Interviewer: The target is a KTSC domain-containing protein from Weissella, possibly just one domain of it: MEWIPVVSSNLNAIYYDAADSTIYINFKNGTAYAYPNTSIELFNDLLSAPSKGQFHHLYIKHLPYRRIS

The starting design is a 93-residue minibinder: QSFEETLRRAIAVYEEIEALYEKKLGELSGEKRADFRAWFEKRIKDFRIMIELFQSGEVGEEGEGPESFTPRQLLIDLRRFKAQLEEKIRQLQ

This is the structural model for those sequences.
């Protein structure tokens, strides 16, 4: 539904769409990416991470993705 | 600042975080101690991993796809976490 703004050195906002099992990430450089076939649990771990950019690098960046902006 | 200098500064902040944690952990007992330890260990784990990756040179190059994480971003995030830890410690006093 709606982007969740985050406090991060490099992420601007994140969102999870349960209907398509997809994590969405908007970066401060203006790009945005969709990561299909991801769980709500992974999203909640991202949301709670003390460094979301670090979490993305370690656990999300290597996953299949689509650029959406 | 150079990659090496920025990483060194990040490591220094990381060491300050560990020292604050160990001091407060030593003041706690029972369920409060266990809860604080779990809270900290869940959050510090990735910082430890990321420092090791930067020190080994195994962090990926920029290219197509999402932006790479940098020592500057690590330093910023460690400083933010240090402030969060300090607030957590104040709440436990």
């Amino acid at each position: 539904m709606e982007w969740i703004p985050v406090v991060s050195s490099n992420l601007n906002a994140i969102y999870y769409d349960a209907a398509d099992s997809t994590i969405y990430i908007n970066f401060k450089n203006g790009t945005a990416y969709a990561y299909p076939n991801t769980s709500i649990e992974l999203f909640n771990d991202l949301l709670s991470a003390p460094s979301k950019g670090q979490f993305h690098h370690l656990y999300i960046k290597h996953l299949p993705y689509r650029r959406i902006s | 600042q150079s990659f090496e200098e920025t990483l060194r500064r990040a490591i220094a902040v990381y060491e300050e975080i560990e020292a604050l944690y160990e001091k407060k952990l030593g003041e706690l007992s029972g369920e409060k101690r266990a809860d604080f330890r779990a809270w900290f260990e869940k959050r510090i784990k990735d910082f430890r991993i990321m420092i090791e990756l930067f020190q080994s040179g195994e962090v990926g190059e920029e290219g197509e796809g999402p932006e790479s994480f940098t020592p500057r971003q690590l330093l910023i995030d460690l400083r933010r976490f240090k402030a969060q830890l300090e607030e957590k410690i104040r709440q436990l006093q």

Where do they meet?

Designer: The binder's second helix lies against target Pro50, Ser51 and the helix running from Gly53 to Tyr59. The following binder loop reaches target Phe27, Tyr33 and Lys61, and the third helix meets the target loop from Val7 to Asn10. Every structure and binding verdict here comes from computation, with nothing measured. Each variant makes one swap in the binder and is compared with the parent sequence, meaning the best design up to that point.

Interviewer: What happens with Phe47 to Tyr, in the second helix?

Designer: Phe47 rests against target Pro50, Ser51 and Gln54. With tyrosine, the modelled interaction gets much weaker. The ring keeps Ser51 and Gln54 but leaves Pro50, and binder Arg80 loses target Val7. The added hydroxyl may be hard to accommodate in this spot.

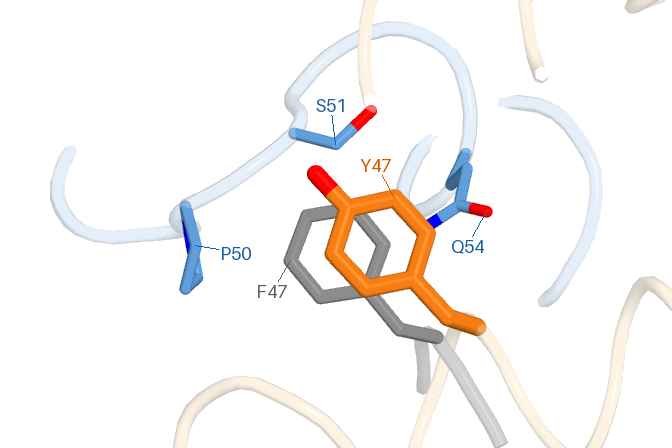
Phe47 to Tyr beside target Pro50, Ser51 and Gln54, with the old side chain gray, the new one orange and target residues blue. Dashes in these pictures mark polar contacts in a single prediction; only those that persist from model to model count as bonds in the text.

Interviewer: And Glu67 to Pro, in the loop?

Designer: Glu67 only grazes target Asn29 and Lys61. The swap is predicted to be beneficial, and it enters the parent sequence. Pro67 settles against target Phe27, binder Pro66 trades target His56 for Tyr65, and binder Phe69 gains a backbone hydrogen bond to target His57. Proline probably helps by stiffening the loop and offering the aromatic ring a nonpolar surface.

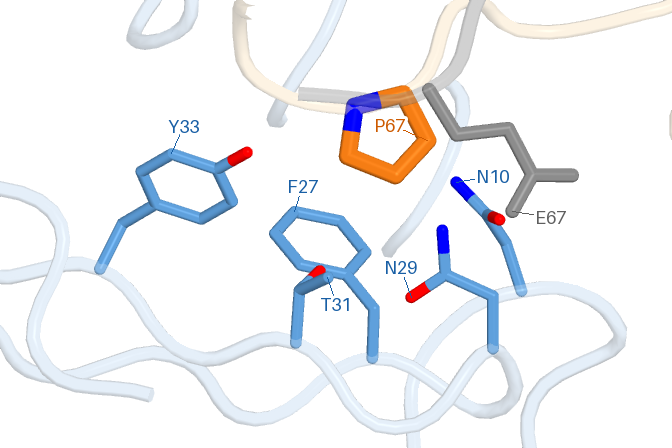
Glu67 to Pro, with target Phe27, Asn29 and Tyr33.

Interviewer: What about Arg80 to His, in the third helix?

Designer: Arg80 lies against target Val7. Predicted affinity is lower with histidine, which finds no lasting contact with the target. The likely cost is the lost packing, since arginine's flexible carbon chain can cover valine in a way this polar ring apparently cannot.

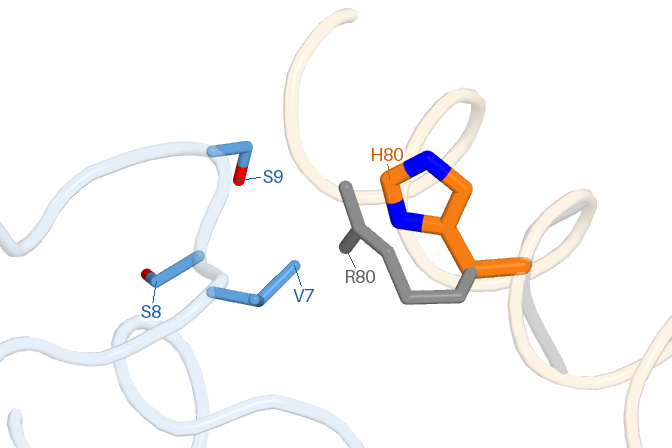
Arg80 to His, with target Val7, Ser8 and Ser9.

Interviewer: Back in the loop, how does Ser68 to Gln fare?

Designer: In the parent sequence, Ser68 just brushes target Asn10, His57 and Lys61. The modelled interface deteriorates sharply. Glutamine touches the same residues just as lightly, but the backbone hydrogen bonds from binder Pro66 to target Lys61 and from binder Phe69 to target His57 disappear. This suggests that the larger side chain disturbs how the loop sits.

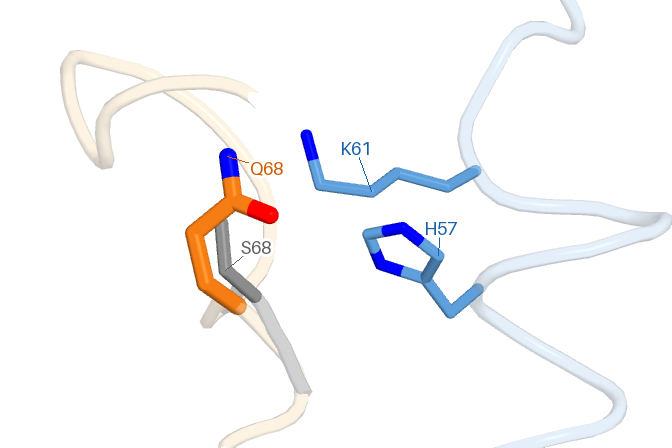
Ser68 to Gln, with target His57 and Lys61.

Interviewer: What does Pro66 to Ala do?

Designer: Pro66 nestles among target Phe27, Tyr33 and Tyr65, and its backbone hydrogen-bonds to target Lys61. Alanine is computed to be strongly unfavorable. It retains those contacts except for Tyr65, while binder Phe69 loses its bond to target His57. A lone methyl probably fills this aromatic cluster less well and leaves the loop more flexible.

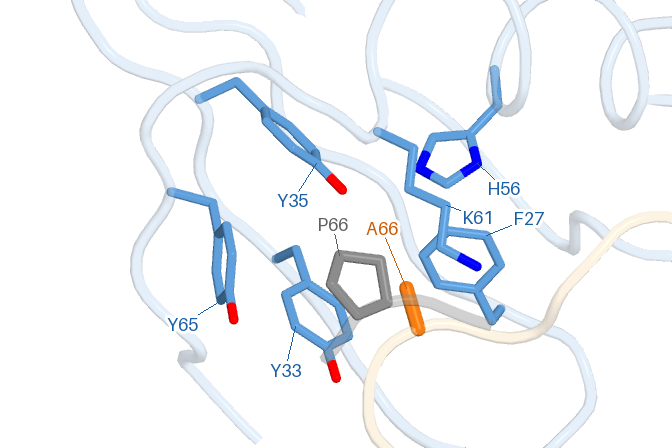
Pro66 to Ala, with target Phe27, Tyr33, Lys61 and Tyr65.

Interviewer: How about Phe47 to Met?

Designer: This replaces the ring lying on target Pro50, Ser51 and Gln54, and the modelled interaction gets weaker. Met47 makes a backbone hydrogen bond to Gln54 but loses the packing. Hydrophobicity alone seems insufficient, perhaps because a flexible chain cannot reproduce a flat face.

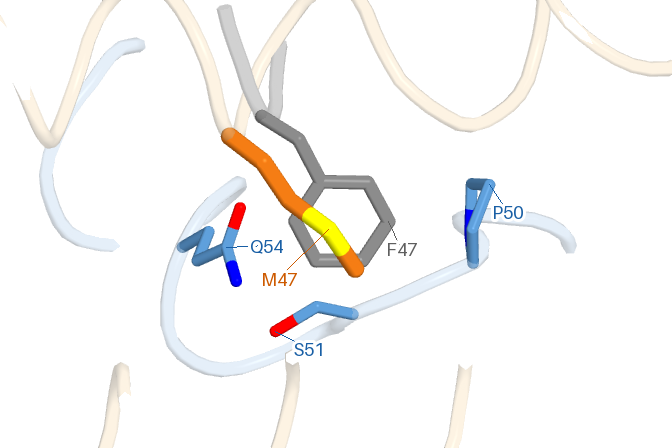
Phe47 to Met, with target Pro50, Ser51 and Gln54.

Interviewer: One helical turn earlier, what comes of Arg43 to Asn?

Designer: Arg43 leans on target Pro50. Predicted affinity is higher with asparagine, so the parent sequence now carries Asn43 and Pro67. Asn43 still touches Pro50, and binder Lys45 loses its hydrogen bond to target Tyr59. Those contacts don't account for the gain.

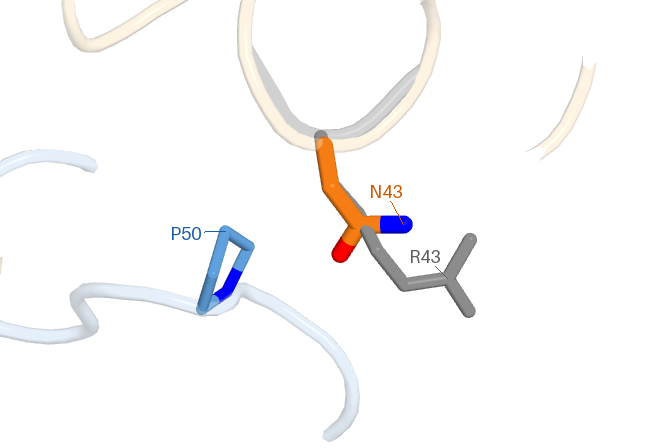
Arg43 to Asn, with target Pro50.

Interviewer: And Phe69 to Leu, in the loop?

Designer: Phe69 covers target Gly53, Gln54 and His57, with a backbone hydrogen bond to His57. The swap is predicted to be highly deleterious. Leucine keeps Gly53 and Gln54 but loses His57 altogether. Glycine leaves an open patch on a helix, and a broad ring is probably better able to span it and reach the histidine.

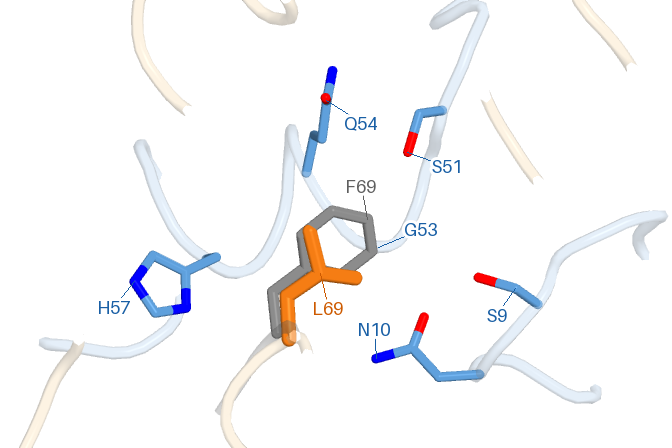
Phe69 to Leu, with target Gly53, Gln54 and His57.

Interviewer: What if Pro67 to Glu restores the starting residue?

Designer: Pro67 sits against target Phe27. Going back is computed to be unfavorable. Glu67 now touches and hydrogen-bonds to target Asn29, but the Phe27 contact goes, and binder Pro66 slips off target Tyr65. The polar bond apparently cannot repay the loss of proline's packing and rigidity.

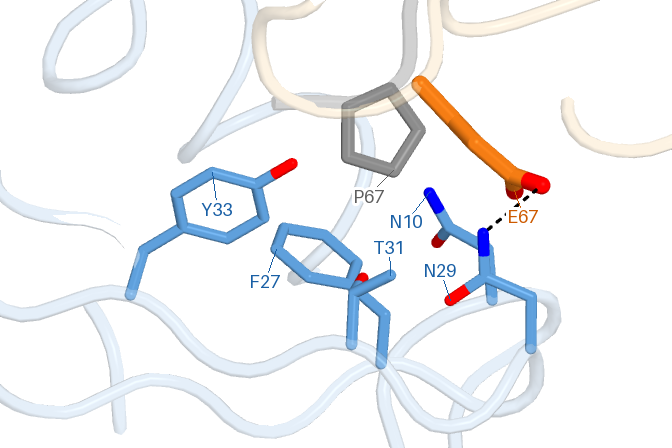
Pro67 to Glu, with target Phe27, Asn29 and Tyr33.

Interviewer: How does Phe47 to His turn out?

Designer: The phenyl ring spans target Pro50, Ser51 and Gln54, and with histidine the modelled interface deteriorates badly. His47 touches Gln54 and hydrogen-bonds to it through both side chain and backbone, but abandons Pro50 and Ser51. A smaller, polar ring seems a poor cover for this patch.

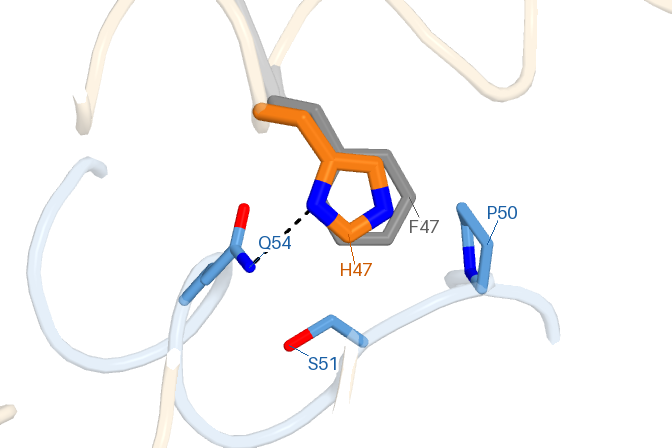
Phe47 to His, with target Pro50, Ser51 and Gln54.

Interviewer: In the third helix, what about Gln73 to His?

Designer: Gln73 lies against target Ser9 and Asn10, hydrogen-bonding to Asn10 and, through its own backbone, to Ser9. The modelled interaction gets stronger, and His73 joins the parent sequence. It keeps everything but the Asn10 bond. Elsewhere, binder Pro66 adds packing with target His56 and Lys61, and binder Lys45 regains target Tyr59. The compact ring may let the neighboring loop seat more closely.

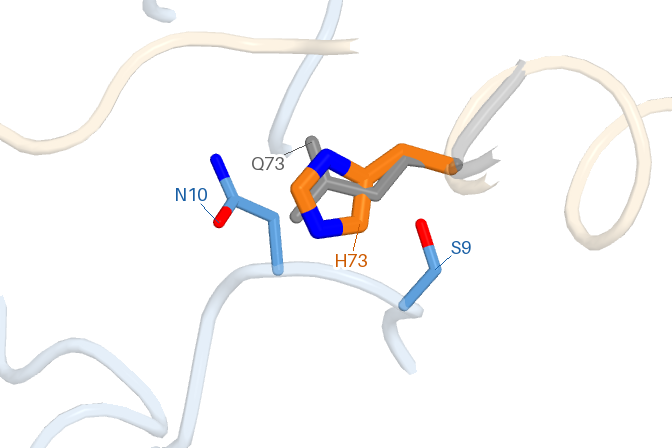
Gln73 to His, with target Ser9 and Asn10.

Interviewer: And Phe47 to Leu?

Designer: Phe47 still contacts target Pro50, Ser51 and Gln54. Predicted affinity is far lower with leucine, which holds only Gln54, by packing and a backbone hydrogen bond. Binder Arg80 also comes off target Val7. A shorter, branched side chain probably cannot cover the same surface.

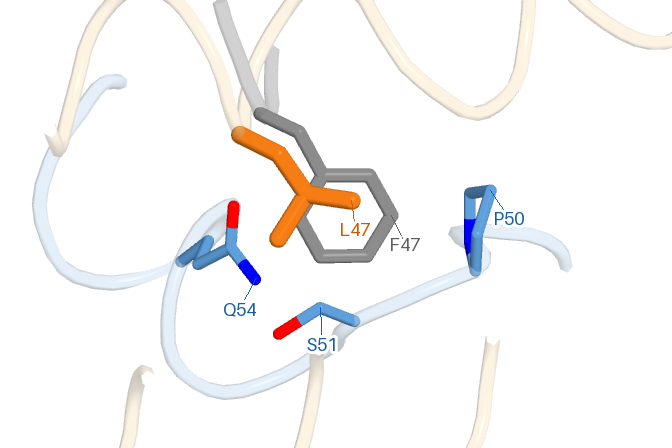
Phe47 to Leu, with target Pro50, Ser51 and Gln54.

Interviewer: Farther along the second helix, what does Leu53 to Glu do?

Designer: Binder Leu53 makes only glancing contact with target Leu58. The swap is predicted to be neutral, so the parent sequence keeps leucine. Glu53 hydrogen-bonds to target His57, while binder Met50 loses its contact with target Leu58. The two effects may cancel, or this peripheral position may matter little.

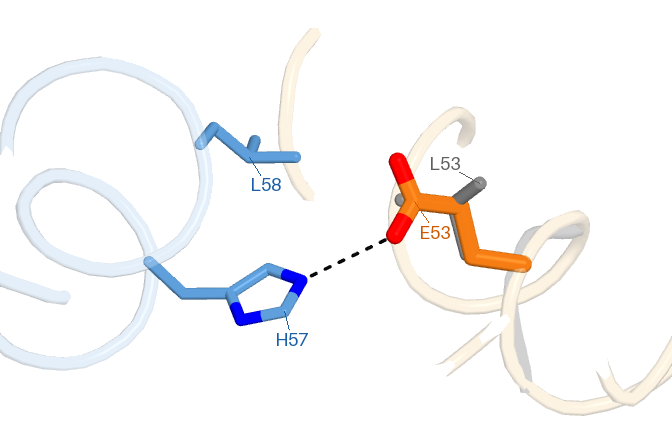
Leu53 to Glu, with target His57 and Leu58.

Interviewer: What happens with His73 to Arg?

Designer: His73 rests on target Ser9 and Asn10, its backbone bonded to Ser9. Arginine is computed to be very unfavorable. It touches both residues and hydrogen-bonds to Asn10 and the Ser9 backbone, while binder Pro66 loses its packing on target Lys61. Arginine's length or charge may unsettle the fit, though the contacts hardly explain so large a drop.

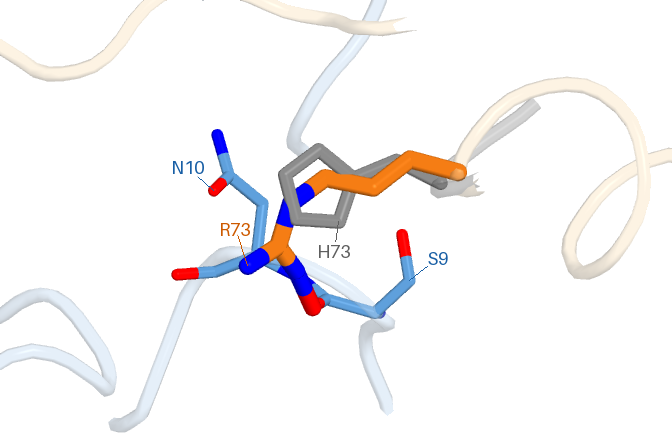
His73 to Arg, with target Ser9 and Asn10.

Interviewer: How about Arg80 to Ile?

Designer: By now Arg80 both touches target Val7 and hydrogen-bonds to the backbone of target Pro50. Predicted affinity is about unchanged, and arginine stays. Ile80 keeps Val7 without the hydrogen bond, and binder Phe81 gains contact with Pro50. Set beside the histidine variant, this suggests that covering Val7 matters more than charge.

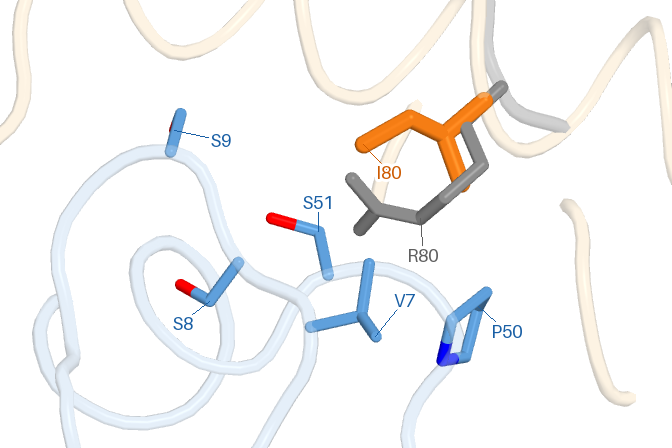
Arg80 to Ile, with target Val7, Pro50 and Ser51.

Interviewer: And Phe47 to Arg?

Designer: Once more the ring on target Pro50, Ser51 and Gln54 is replaced, and the modelled interface deteriorates. Arg47 hydrogen-bonds to the Pro50 backbone and, through its own backbone, to Gln54, but the packing is gone. Polar links again seem unable to replace the ring's fit.

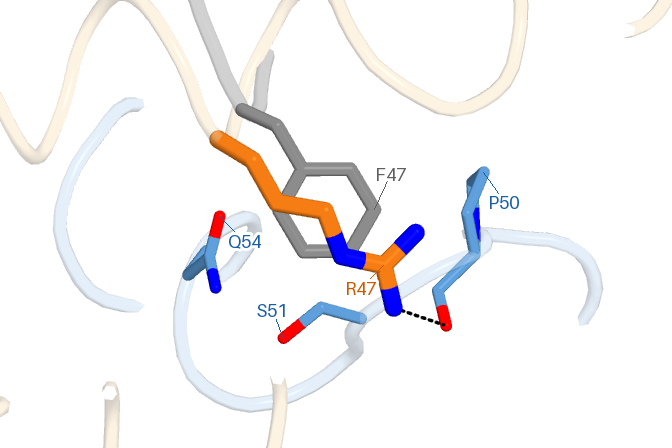
Phe47 to Arg, with target Pro50, Ser51 and Gln54.

Interviewer: Which design comes out best overall?

Designer: The one combining Arg43 to Asn, Glu67 to Pro and Gln73 to His. Its predicted affinity is far higher than the starting design's, and its interface is modelled with confidence. Its sequence is: QSFEETLRRAIAVYEEIEALYEKKLGELSGEKRADFRAWFEKNIKDFRIMIELFQSGEVGEEGEGPPSFTPRHLLIDLRRFKAQLEEKIRQLQ

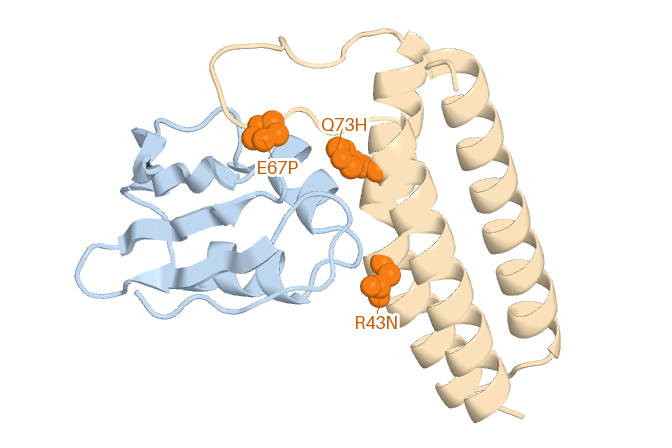
The whole final complex, with the target pale blue, the binder pale orange and side chains that differ from the start as orange spheres.

Interviewer: So what does this target want from a binder?

Designer: The predictions favor phenylalanine at binder positions 47 and 69, one covering target Pro50, Ser51 and Gln54, the other target Gly53, Gln54 and His57. In the loop they favor prolines at 66 and 67 against the aromatic patch around target Phe27, followed by a small serine at 68. Histidine is preferred at 73, beside target Ser9 and Asn10, and asparagine at 43, for unclear reasons. Position 80 seems to need a side chain that covers target Val7, with arginine or isoleucine serving equally, and position 53 accepts leucine or glutamate.

Binder Asp46 hydrogen-bonds to target Tyr59, binder Asp77 bonds to target Ser9 and Ser51, and binder Ile49 and Met50 cover target Leu58, but no variant tests those positions.

The predictions argue against replacing either phenylalanine or either proline, even with the similar tyrosine at 47, and against glutamine at 68, arginine at 73 and histidine at 80. Above all, they disfavor giving up close packing for a new hydrogen bond.